The target surface that this nanobody comes to cover is made of a helix, the loop leading into it, and a short loop and helical turn from further along the chain. It mixes hydrophobic side chains with charged ones, mostly acidic, and belongs to a helix-turn-helix protein from Desulfovibrionaceae.

Target sequence: MINQTSDSAQAPFTAETIPTHFLRRAWMENIGLTNVKLAKRFDLTPARVSSIIRGGECPQKYIDILRKEYEMPEDLLPDRSIEKPGPKPKTK

Starting nanobody: EVQLVESGGGLVQPGGSLTLSCAASGSTFNAFVMAWYRQAPGKKRELVAGIMRSGSTEYMDSVKGRFTISRDNAKNSVYLQMNSLRAEDTAVYYCAALVLRRGGRTELYWGQGTLVTVSS

Predicted structure:
């Protein structure tokens, strides 16, 4: 529709459209950002950075760096880690 | 604005081959991801293969070793070579392009689709 008829709009990004981890990797490549460069900036291993980029949980401080220093689009930012002030109500 | 035109679909026997082509036109096109998707009747549209500007690729597991995506950045074109076709590859195949706009906003564009039918 978008390229052949009157409707040019498409649905918002979803996992069914393009997986977020693939978009995140592609965006990084477009600006010359690699997992190795991020690992150096974050003081993490490249493997830990790769896990974050593929959809792992990410401490807020690194999300802030991605947003602020690299201007990563909001839709592509990793999910925030949740750190609670105490143990779960648990004890179970 | 980006326009995507697919071609190369058709009827083919199991075990056969087809090459799909997708040309981007209409405006200065700077897609950083090109991809092929497919949608069989009654199924969700699914990513078949994607390729980054650098040439880095990803494939769904069921097509690895049989399909090859490639791109020509100078022509803003992407191709899908499909070999060893099977009945389950029957679908409408869509070219897709992801374009980065000002302010970091990303937009996804689709072609009209080209039908591939794999049948005896």
């Amino acid at each position: 529709m978008i390229n052949q008829t009157s409707d040019s709009a498409q649905a918002p990004f979803t996992a069914e459209t393009i997986p977020t981890h693939f978009l995140r990797r592609a965006w990084m490549e477009n600006i010359g950002l690699t997992n190795v460069k991020l690992a150096k900036r974050f003081d993490l291993t490249p493997a830990r950075v790769s896990s974050i980029i593929r959809g792992g949980e990410c401490p807020q401080k690194y999300i802030d760096i991605l947003r602020k220093e690299y201007e990563m689009p909001e839709d592509l930012l990793p999910d925030r880690s949740i750190e609670k002030p105490g143990p779960k109500p648990k004890t179970k | 604005e980006v326009q995507l035109v697919e071609s190369g679909g058709g009827l083919v026997q199991p075990g056969g081959s087809l090459t799909l082509s997708c040309a981007a036109s209409g405006s200065t096109f700077n897609a950083f991801v090109m991809a092929w998707y497919r949608q069989a009747p009654g199924k969700k549209r699914e990513l078949v293969a994607g390729i980054m500007r650098s040439g880095s690729t990803e494939y769904m597991d069921s097509v690895k070793g049989r399909f090859t995506i490639s791109r020509d950045n100078a022509k803003n074109s992407v191709y899908l070579q499909m070999n060893s076709l099977r009945a389950e590859d029957t679908a409408v195949y869509y070219c897709a392009a992801l374009v980065l706009r000002r302010g970091g906003r990303t937009e996804l564009y689709w072609g009209q689709g080209t039908l591939v039918t794999v049948s005896s």

Every structure and every effect on binding here is computed by a predictive model, not measured. Residues are numbered sequentially along each chain, without an antibody numbering scheme. Each round edits the current lead, the best design so far, and is compared with it. At first this is the starting nanobody, which cannot be placed on the target with confidence.

What comes of changing serine 54 to asparagine in CDR2, the nanobody's second binding loop?

The design ranks worse, and serine stays. Asparagine replaces a small hydroxyl with a larger amide, but neither version has a reliable position on the target, so no contact explains the loss.

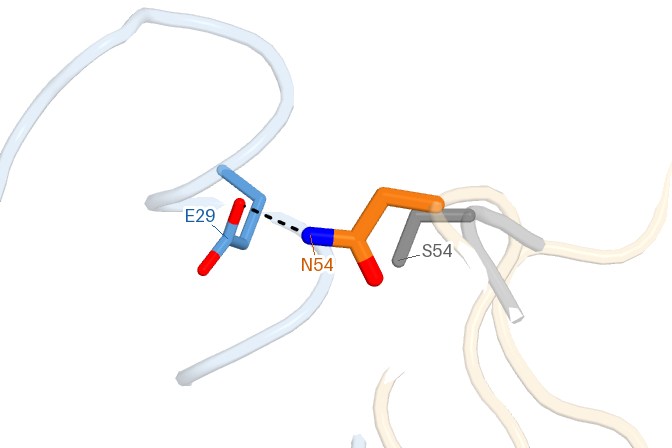
Serine 54 to asparagine, with the old side chain in gray, the new one in orange and target Glu29 in blue. Each close-up shows one of several predicted models, with close polar atoms joined by dashes; a bond that most other predictions lack is treated as absent in the text.

Does valine 99 to isoleucine, in CDR3, make a difference?

Predicted binding is essentially unchanged, and the edit is dropped. It adds one carbon to a branched hydrophobic side chain, and the nanobody's placement remains uncertain.

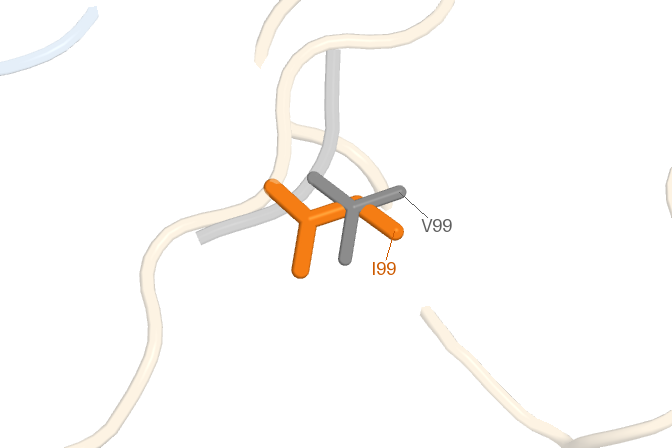
Valine 99 to isoleucine, with no target residue near enough to draw.

How does valine 33 to tyrosine fare in CDR1?

It ranks lower, so valine remains. A large aromatic ring may be hard to fit where a compact side chain sits, but that is a guess, since neither design docks convincingly.

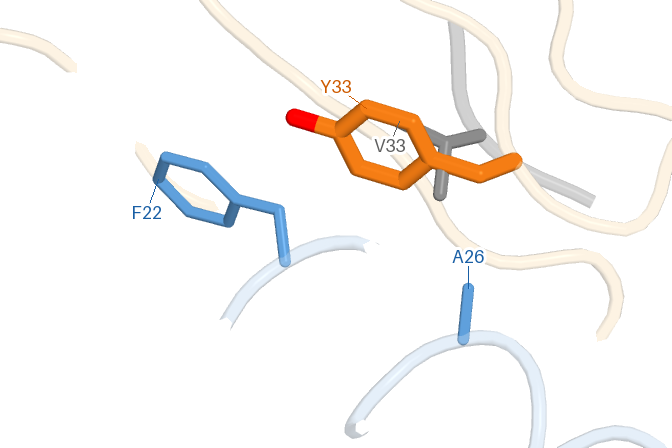
Valine 33 to tyrosine, beside target Phe22 and Ala26.

What is the effect of leucine 98 to glycine in CDR3?

The ranking stays about level, and the current lead keeps its leucine. Glycine removes the side chain and makes no consistent contact with the target. With the leucine version not reliably placed, there is no earlier contact to compare.

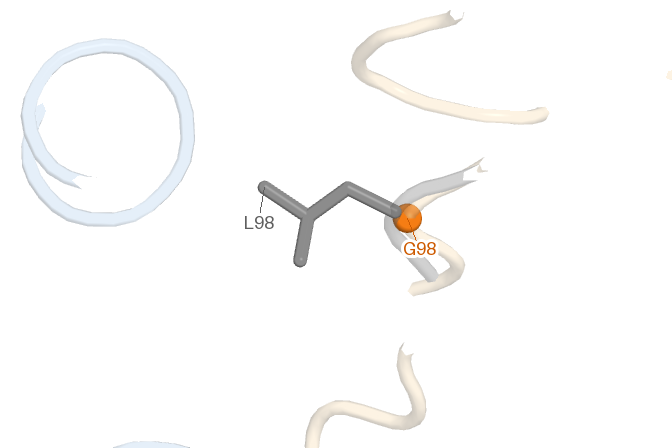
Leucine 98 to glycine, with the old binder overlaid on the new pose and no target residue in drawing range.

What about serine 56 to histidine in CDR2?

There is no clear predicted gain or loss, and the edit is set aside. Histidine offers a ring that can stack or form hydrogen bonds, yet the complex is poorly defined with either residue.

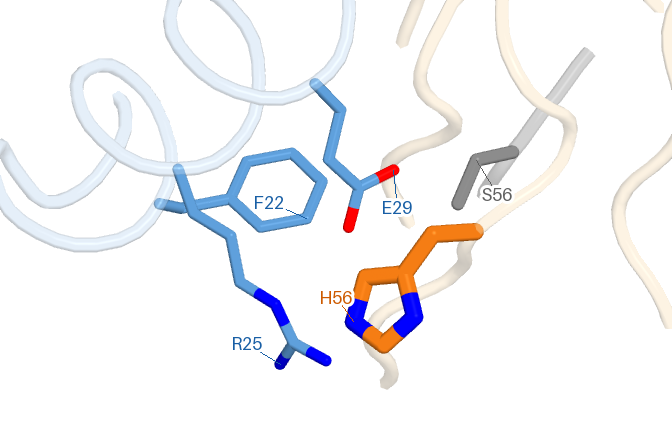
Serine 56 to histidine, with target Phe22, Arg25 and Glu29.

How does the design respond to glycine 50 to leucine, also in CDR2?

It ranks about the same, so glycine stays. Leucine adds hydrophobic bulk and restricts the backbone, but does not settle where the nanobody sits.

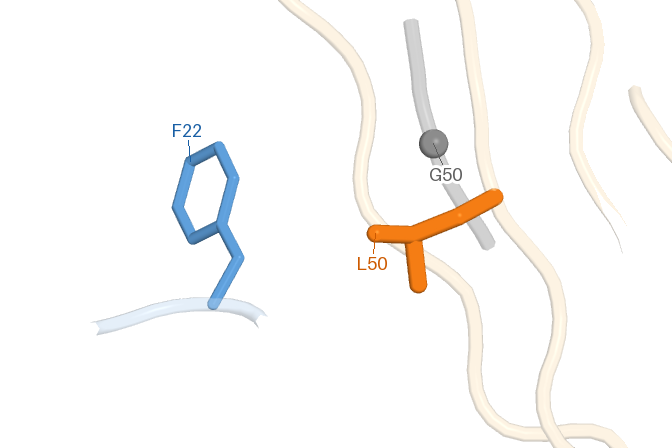
Glycine 50 to leucine, near target Phe22.

Does methionine 52 to phenylalanine, in the same loop, move the ranking?

Predicted binding is about unchanged, and methionine is retained. A flexible hydrophobic chain becomes a rigid ring, with no dependable pose before or after to show how either packs.

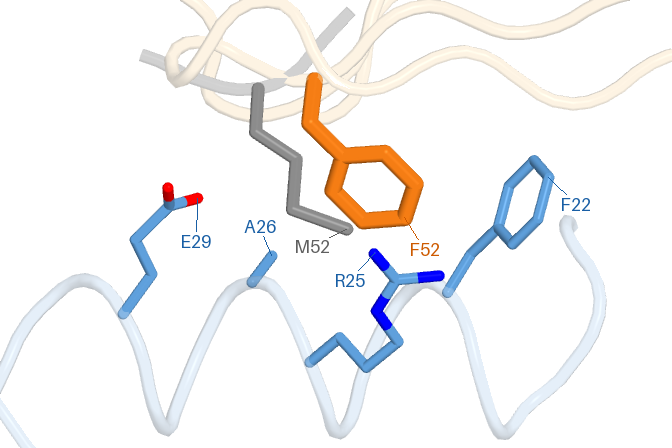
Methionine 52 to phenylalanine, with target Phe22, Arg25, Ala26 and Glu29.

What follows from glycine 104 to phenylalanine in CDR3?

The variant ranks roughly alongside the current lead and is not adopted. Despite the large change in side-chain size, the binding arrangement stays unresolved.

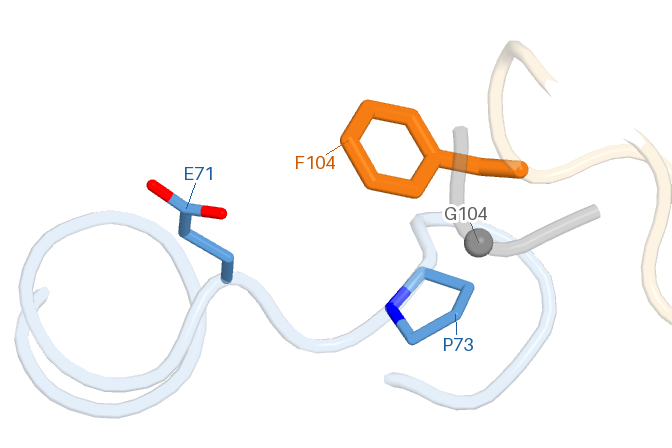
Glycine 104 to phenylalanine, near target Glu71 and Pro73.

How does phenylalanine 32 to arginine in CDR1 turn out?

The edit is expected to reduce affinity and is discarded. Trading an aromatic ring for a positive charge may remove useful hydrophobic surface, although neither design is placed well enough to confirm it.

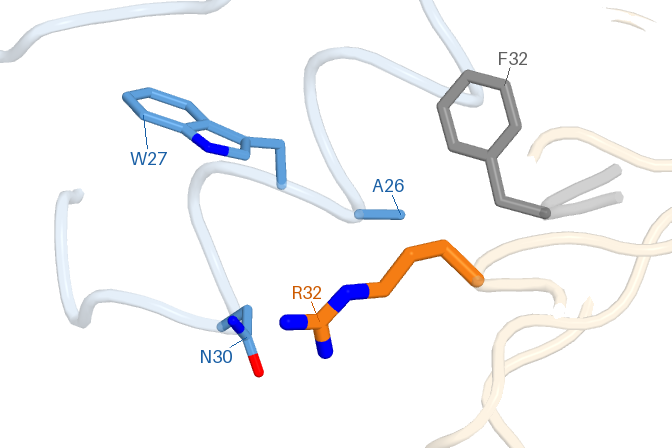
Phenylalanine 32 to arginine, with target Ala26, Trp27 and Asn30.

What happens with tyrosine 109 to lysine, at the end of CDR3?

The design ranks better and becomes the current lead. The nanobody now takes a pose clear enough for contacts to be read, yet its Lys109 has no persistent partner on the target, so direct contact does not explain the gain. The positive charge might suit the acidic surface from a distance, or losing the ring might alter how CDR3 lies.

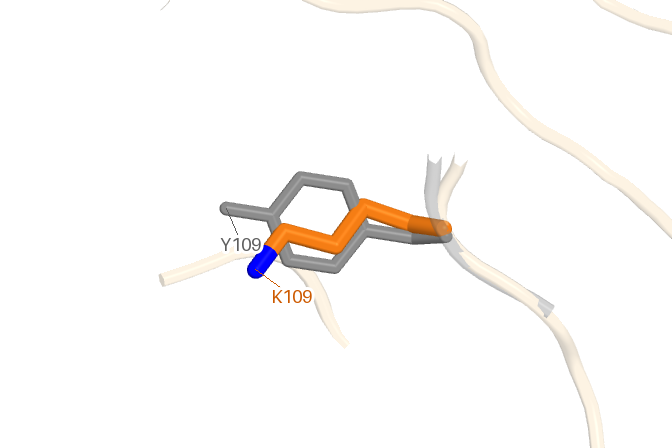
Tyrosine 109 to lysine, with the old binder superimposed on the new pose and no target residue close enough to show.

With Lys109 in place, what does threonine 106 to alanine do in CDR3?

Predicted binding is reduced, and threonine stays. In the current lead, Thr106 rests against target Pro73, Asp75 and Leu76, and hydrogen bonds to Asp75 through both backbone and side chain. Alanine lacks the hydroxyl and offers less packing surface. With it the pose becomes uncertain again, suggesting that threonine helps anchor the loop.

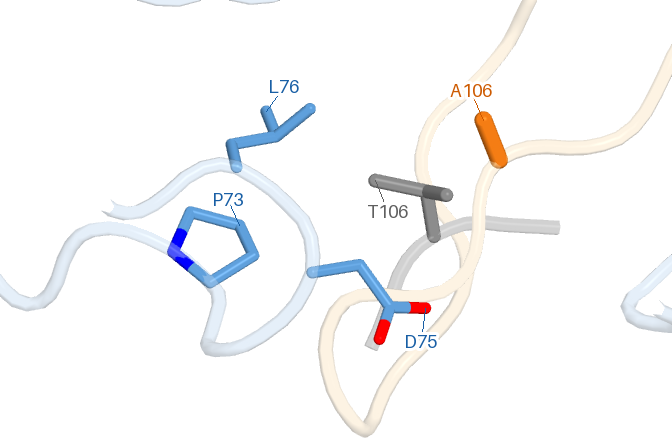
Threonine 106 to alanine, with target Pro73, Asp75 and Leu76.

Where does arginine 53 to phenylalanine, in CDR2, leave the design?

It ranks lower, and the current lead stands. The nanobody's Arg53 forms a hydrogen bond to target Asn30, whereas phenylalanine finds no lasting contact. The likely cost is a polar interaction given up with no packing in return.

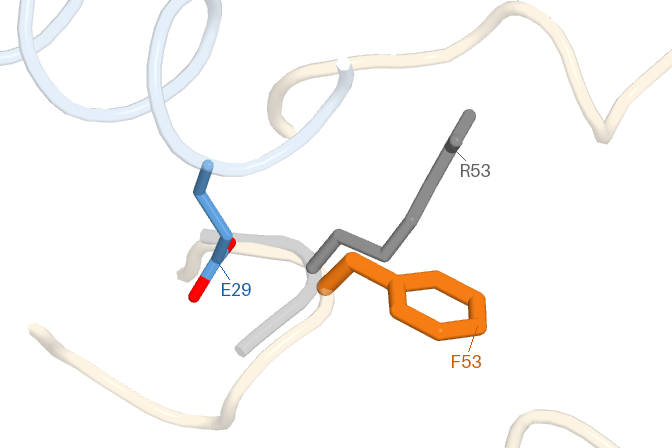
Arginine 53 to phenylalanine near target Glu29, with the old binder overlaid on the new pose.

What does leucine 98 to tyrosine do in CDR3?

It brings a large predicted gain and joins Lys109 in the current lead. Leucine touches only target Leu23, while tyrosine lies against both Ile18 and Leu23. Elsewhere, the nanobody's Phe32 gains packing with target Leu23 and its Glu58 with target Pro19, while its framework Tyr37 stops packing against Ile18.

The longer aromatic side chain appears to bridge hydrophobic residues of the target's loop and helix, helping nearby parts of the nanobody settle. Glycine's lack of effect here fits with leucine contributing little, although that round predates a well-defined pose.

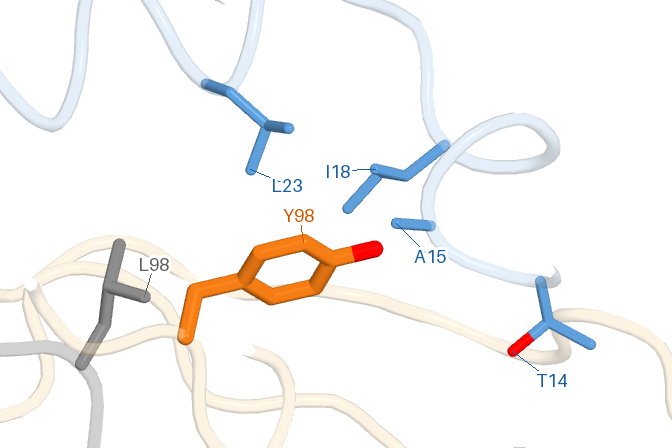
Leucine 98 to tyrosine, with target Thr14, Ala15, Ile18 and Leu23.

Does threonine 57 to methionine in CDR2 matter?

Predicted binding is practically unchanged, so the edit is not carried forward. Both residues only graze target Phe22, which suggests a position at the margin of the interface. A backbone hydrogen bond appears between nanobody Leu47 and target Glu16, without a clear effect on the ranking.

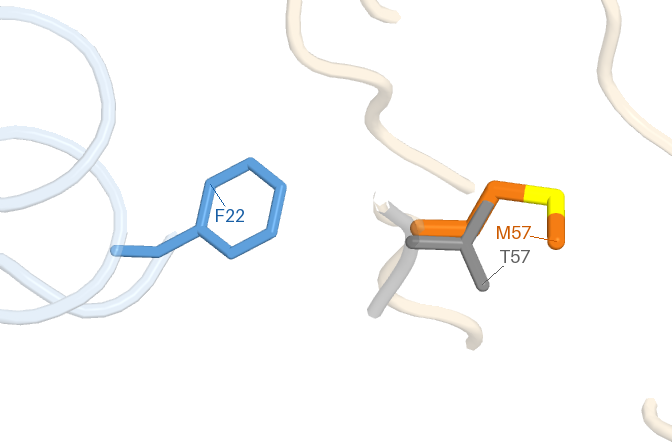
Threonine 57 to methionine, beside target Phe22.

How does serine 54 to glutamate, in CDR2, compare with the current lead?

This is a predicted loss, and serine is kept. The nanobody's Ser54 hydrogen bonds to target Glu29 through its backbone and its hydroxyl. Glutamate merely leans against Glu29, losing those bonds and bringing like charges together. Neutral asparagine also ranks worse in the earlier round, so the small hydroxyl's fit probably matters beyond any charge repulsion.

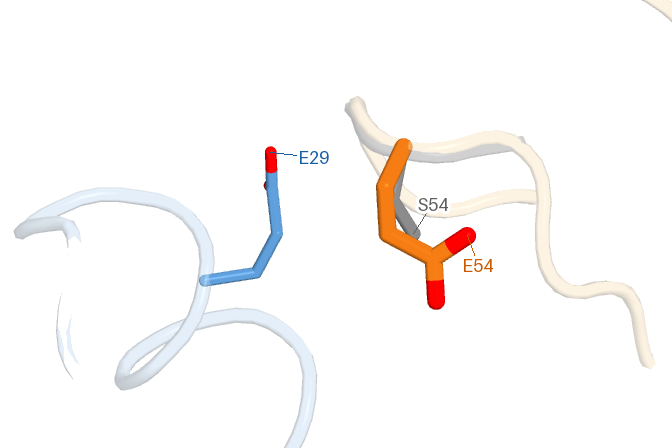
Serine 54 to glutamate beside target Glu29, with the old binder superimposed on the new pose.

What is the result of leucine 100 to serine in CDR3?

Predicted binding is improved, and Ser100 enters the current lead alongside Tyr98 and Lys109. Leucine sits against target Trp27 and Pro73, and serine exchanges that packing for a hydrogen bond to Trp27. Tryptophan is largely hydrophobic, but its ring NH can donate a hydrogen bond, which may explain why a small hydroxyl suits this spot. The backbone bond between nanobody Leu47 and target Glu16 also appears, though it comes without a gain in the round at position 57.

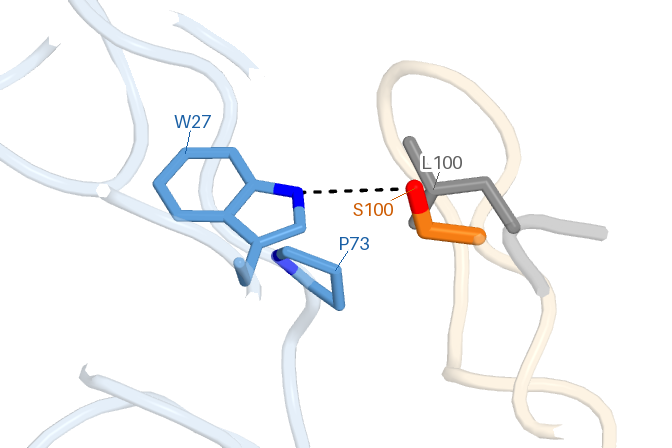
Leucine 100 to serine, with target Trp27 and Pro73.

What comes of threonine 106 to glutamine in the same loop?

The design ranks far worse, and the edit is rejected. The nanobody's Thr106 packs against target Asp75 and hydrogen bonds to it, whereas glutamine only brushes Pro73 and Asp75. The pose also shifts: nanobody Phe32 loses target Leu76, and nanobody Leu47 loses its backbone bond to Glu16 and its packing with Thr17.

New packing of nanobody Met52 against target Glu29, and a salt bridge from nanobody Glu58 to target Arg25, do not compensate. Since both the smaller alanine and the longer, polar glutamine rank lower, this position seems to depend on a hydroxyl held close to the backbone.

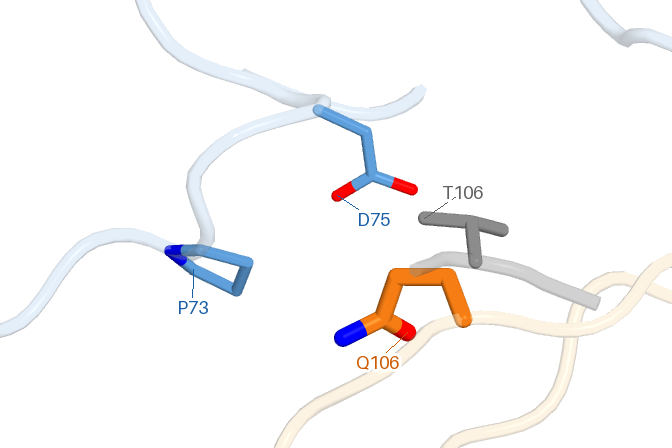
Threonine 106 to glutamine near target Pro73 and Asp75, with the old binder overlaid on the new pose.

Which design ranks highest overall?

It combines tyrosine 109 to lysine, leucine 98 to tyrosine and leucine 100 to serine. It ranks far better than the starting nanobody, and its interface is predicted with moderate confidence.

Final sequence: EVQLVESGGGLVQPGGSLTLSCAASGSTFNAFVMAWYRQAPGKKRELVAGIMRSGSTEYMDSVKGRFTISRDNAKNSVYLQMNSLRAEDTAVYYCAAYVSRRGGRTELKWGQGTLVTVSS

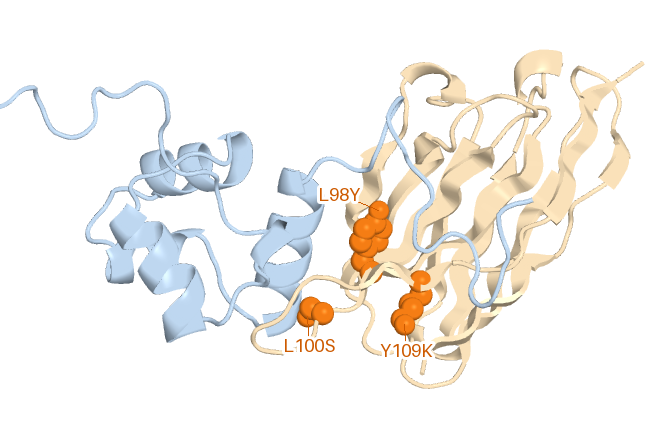
The whole final complex, with the target in pale blue, the nanobody in pale orange and the side chains that differ from the start as orange spheres.

What does this target want from a binder?

The predictions favor hydrophobic and aromatic cover for the target's helix and preceding loop. The nanobody's Tyr98, source of the largest predicted gain, spans target Ile18 and Leu23. Its Phe32 meets target Leu23, Ala26, Trp27, Asn30 and Leu76, while its Val33, Met52 and Glu58 gather around target Phe22. Framework residues Tyr37 and Leu47 hydrogen bond to the backbone of the target's loop.

Around that core, the predictions favor short hydroxyl side chains on the binder: Ser54 for target Glu29, Ser100 for Trp27 and Thr106 for Asp75. The nanobody's Arg102 adds a salt bridge to target Glu71, and its Gly104 a backbone hydrogen bond to Glu74, though no round isolates these contacts. Lysine is preferred to tyrosine at binder position 109, for reasons the contacts leave open.

The predictions argue against replacing the binder's hydroxyls at 54 and 106, and against arginine at 32, tyrosine at 33 and phenylalanine at 53. The evidence at 32 and 33 is less secure because it comes from designs without a reliable pose. For the same reason, the early neutral edits do not show that those positions are free to vary in the final interface.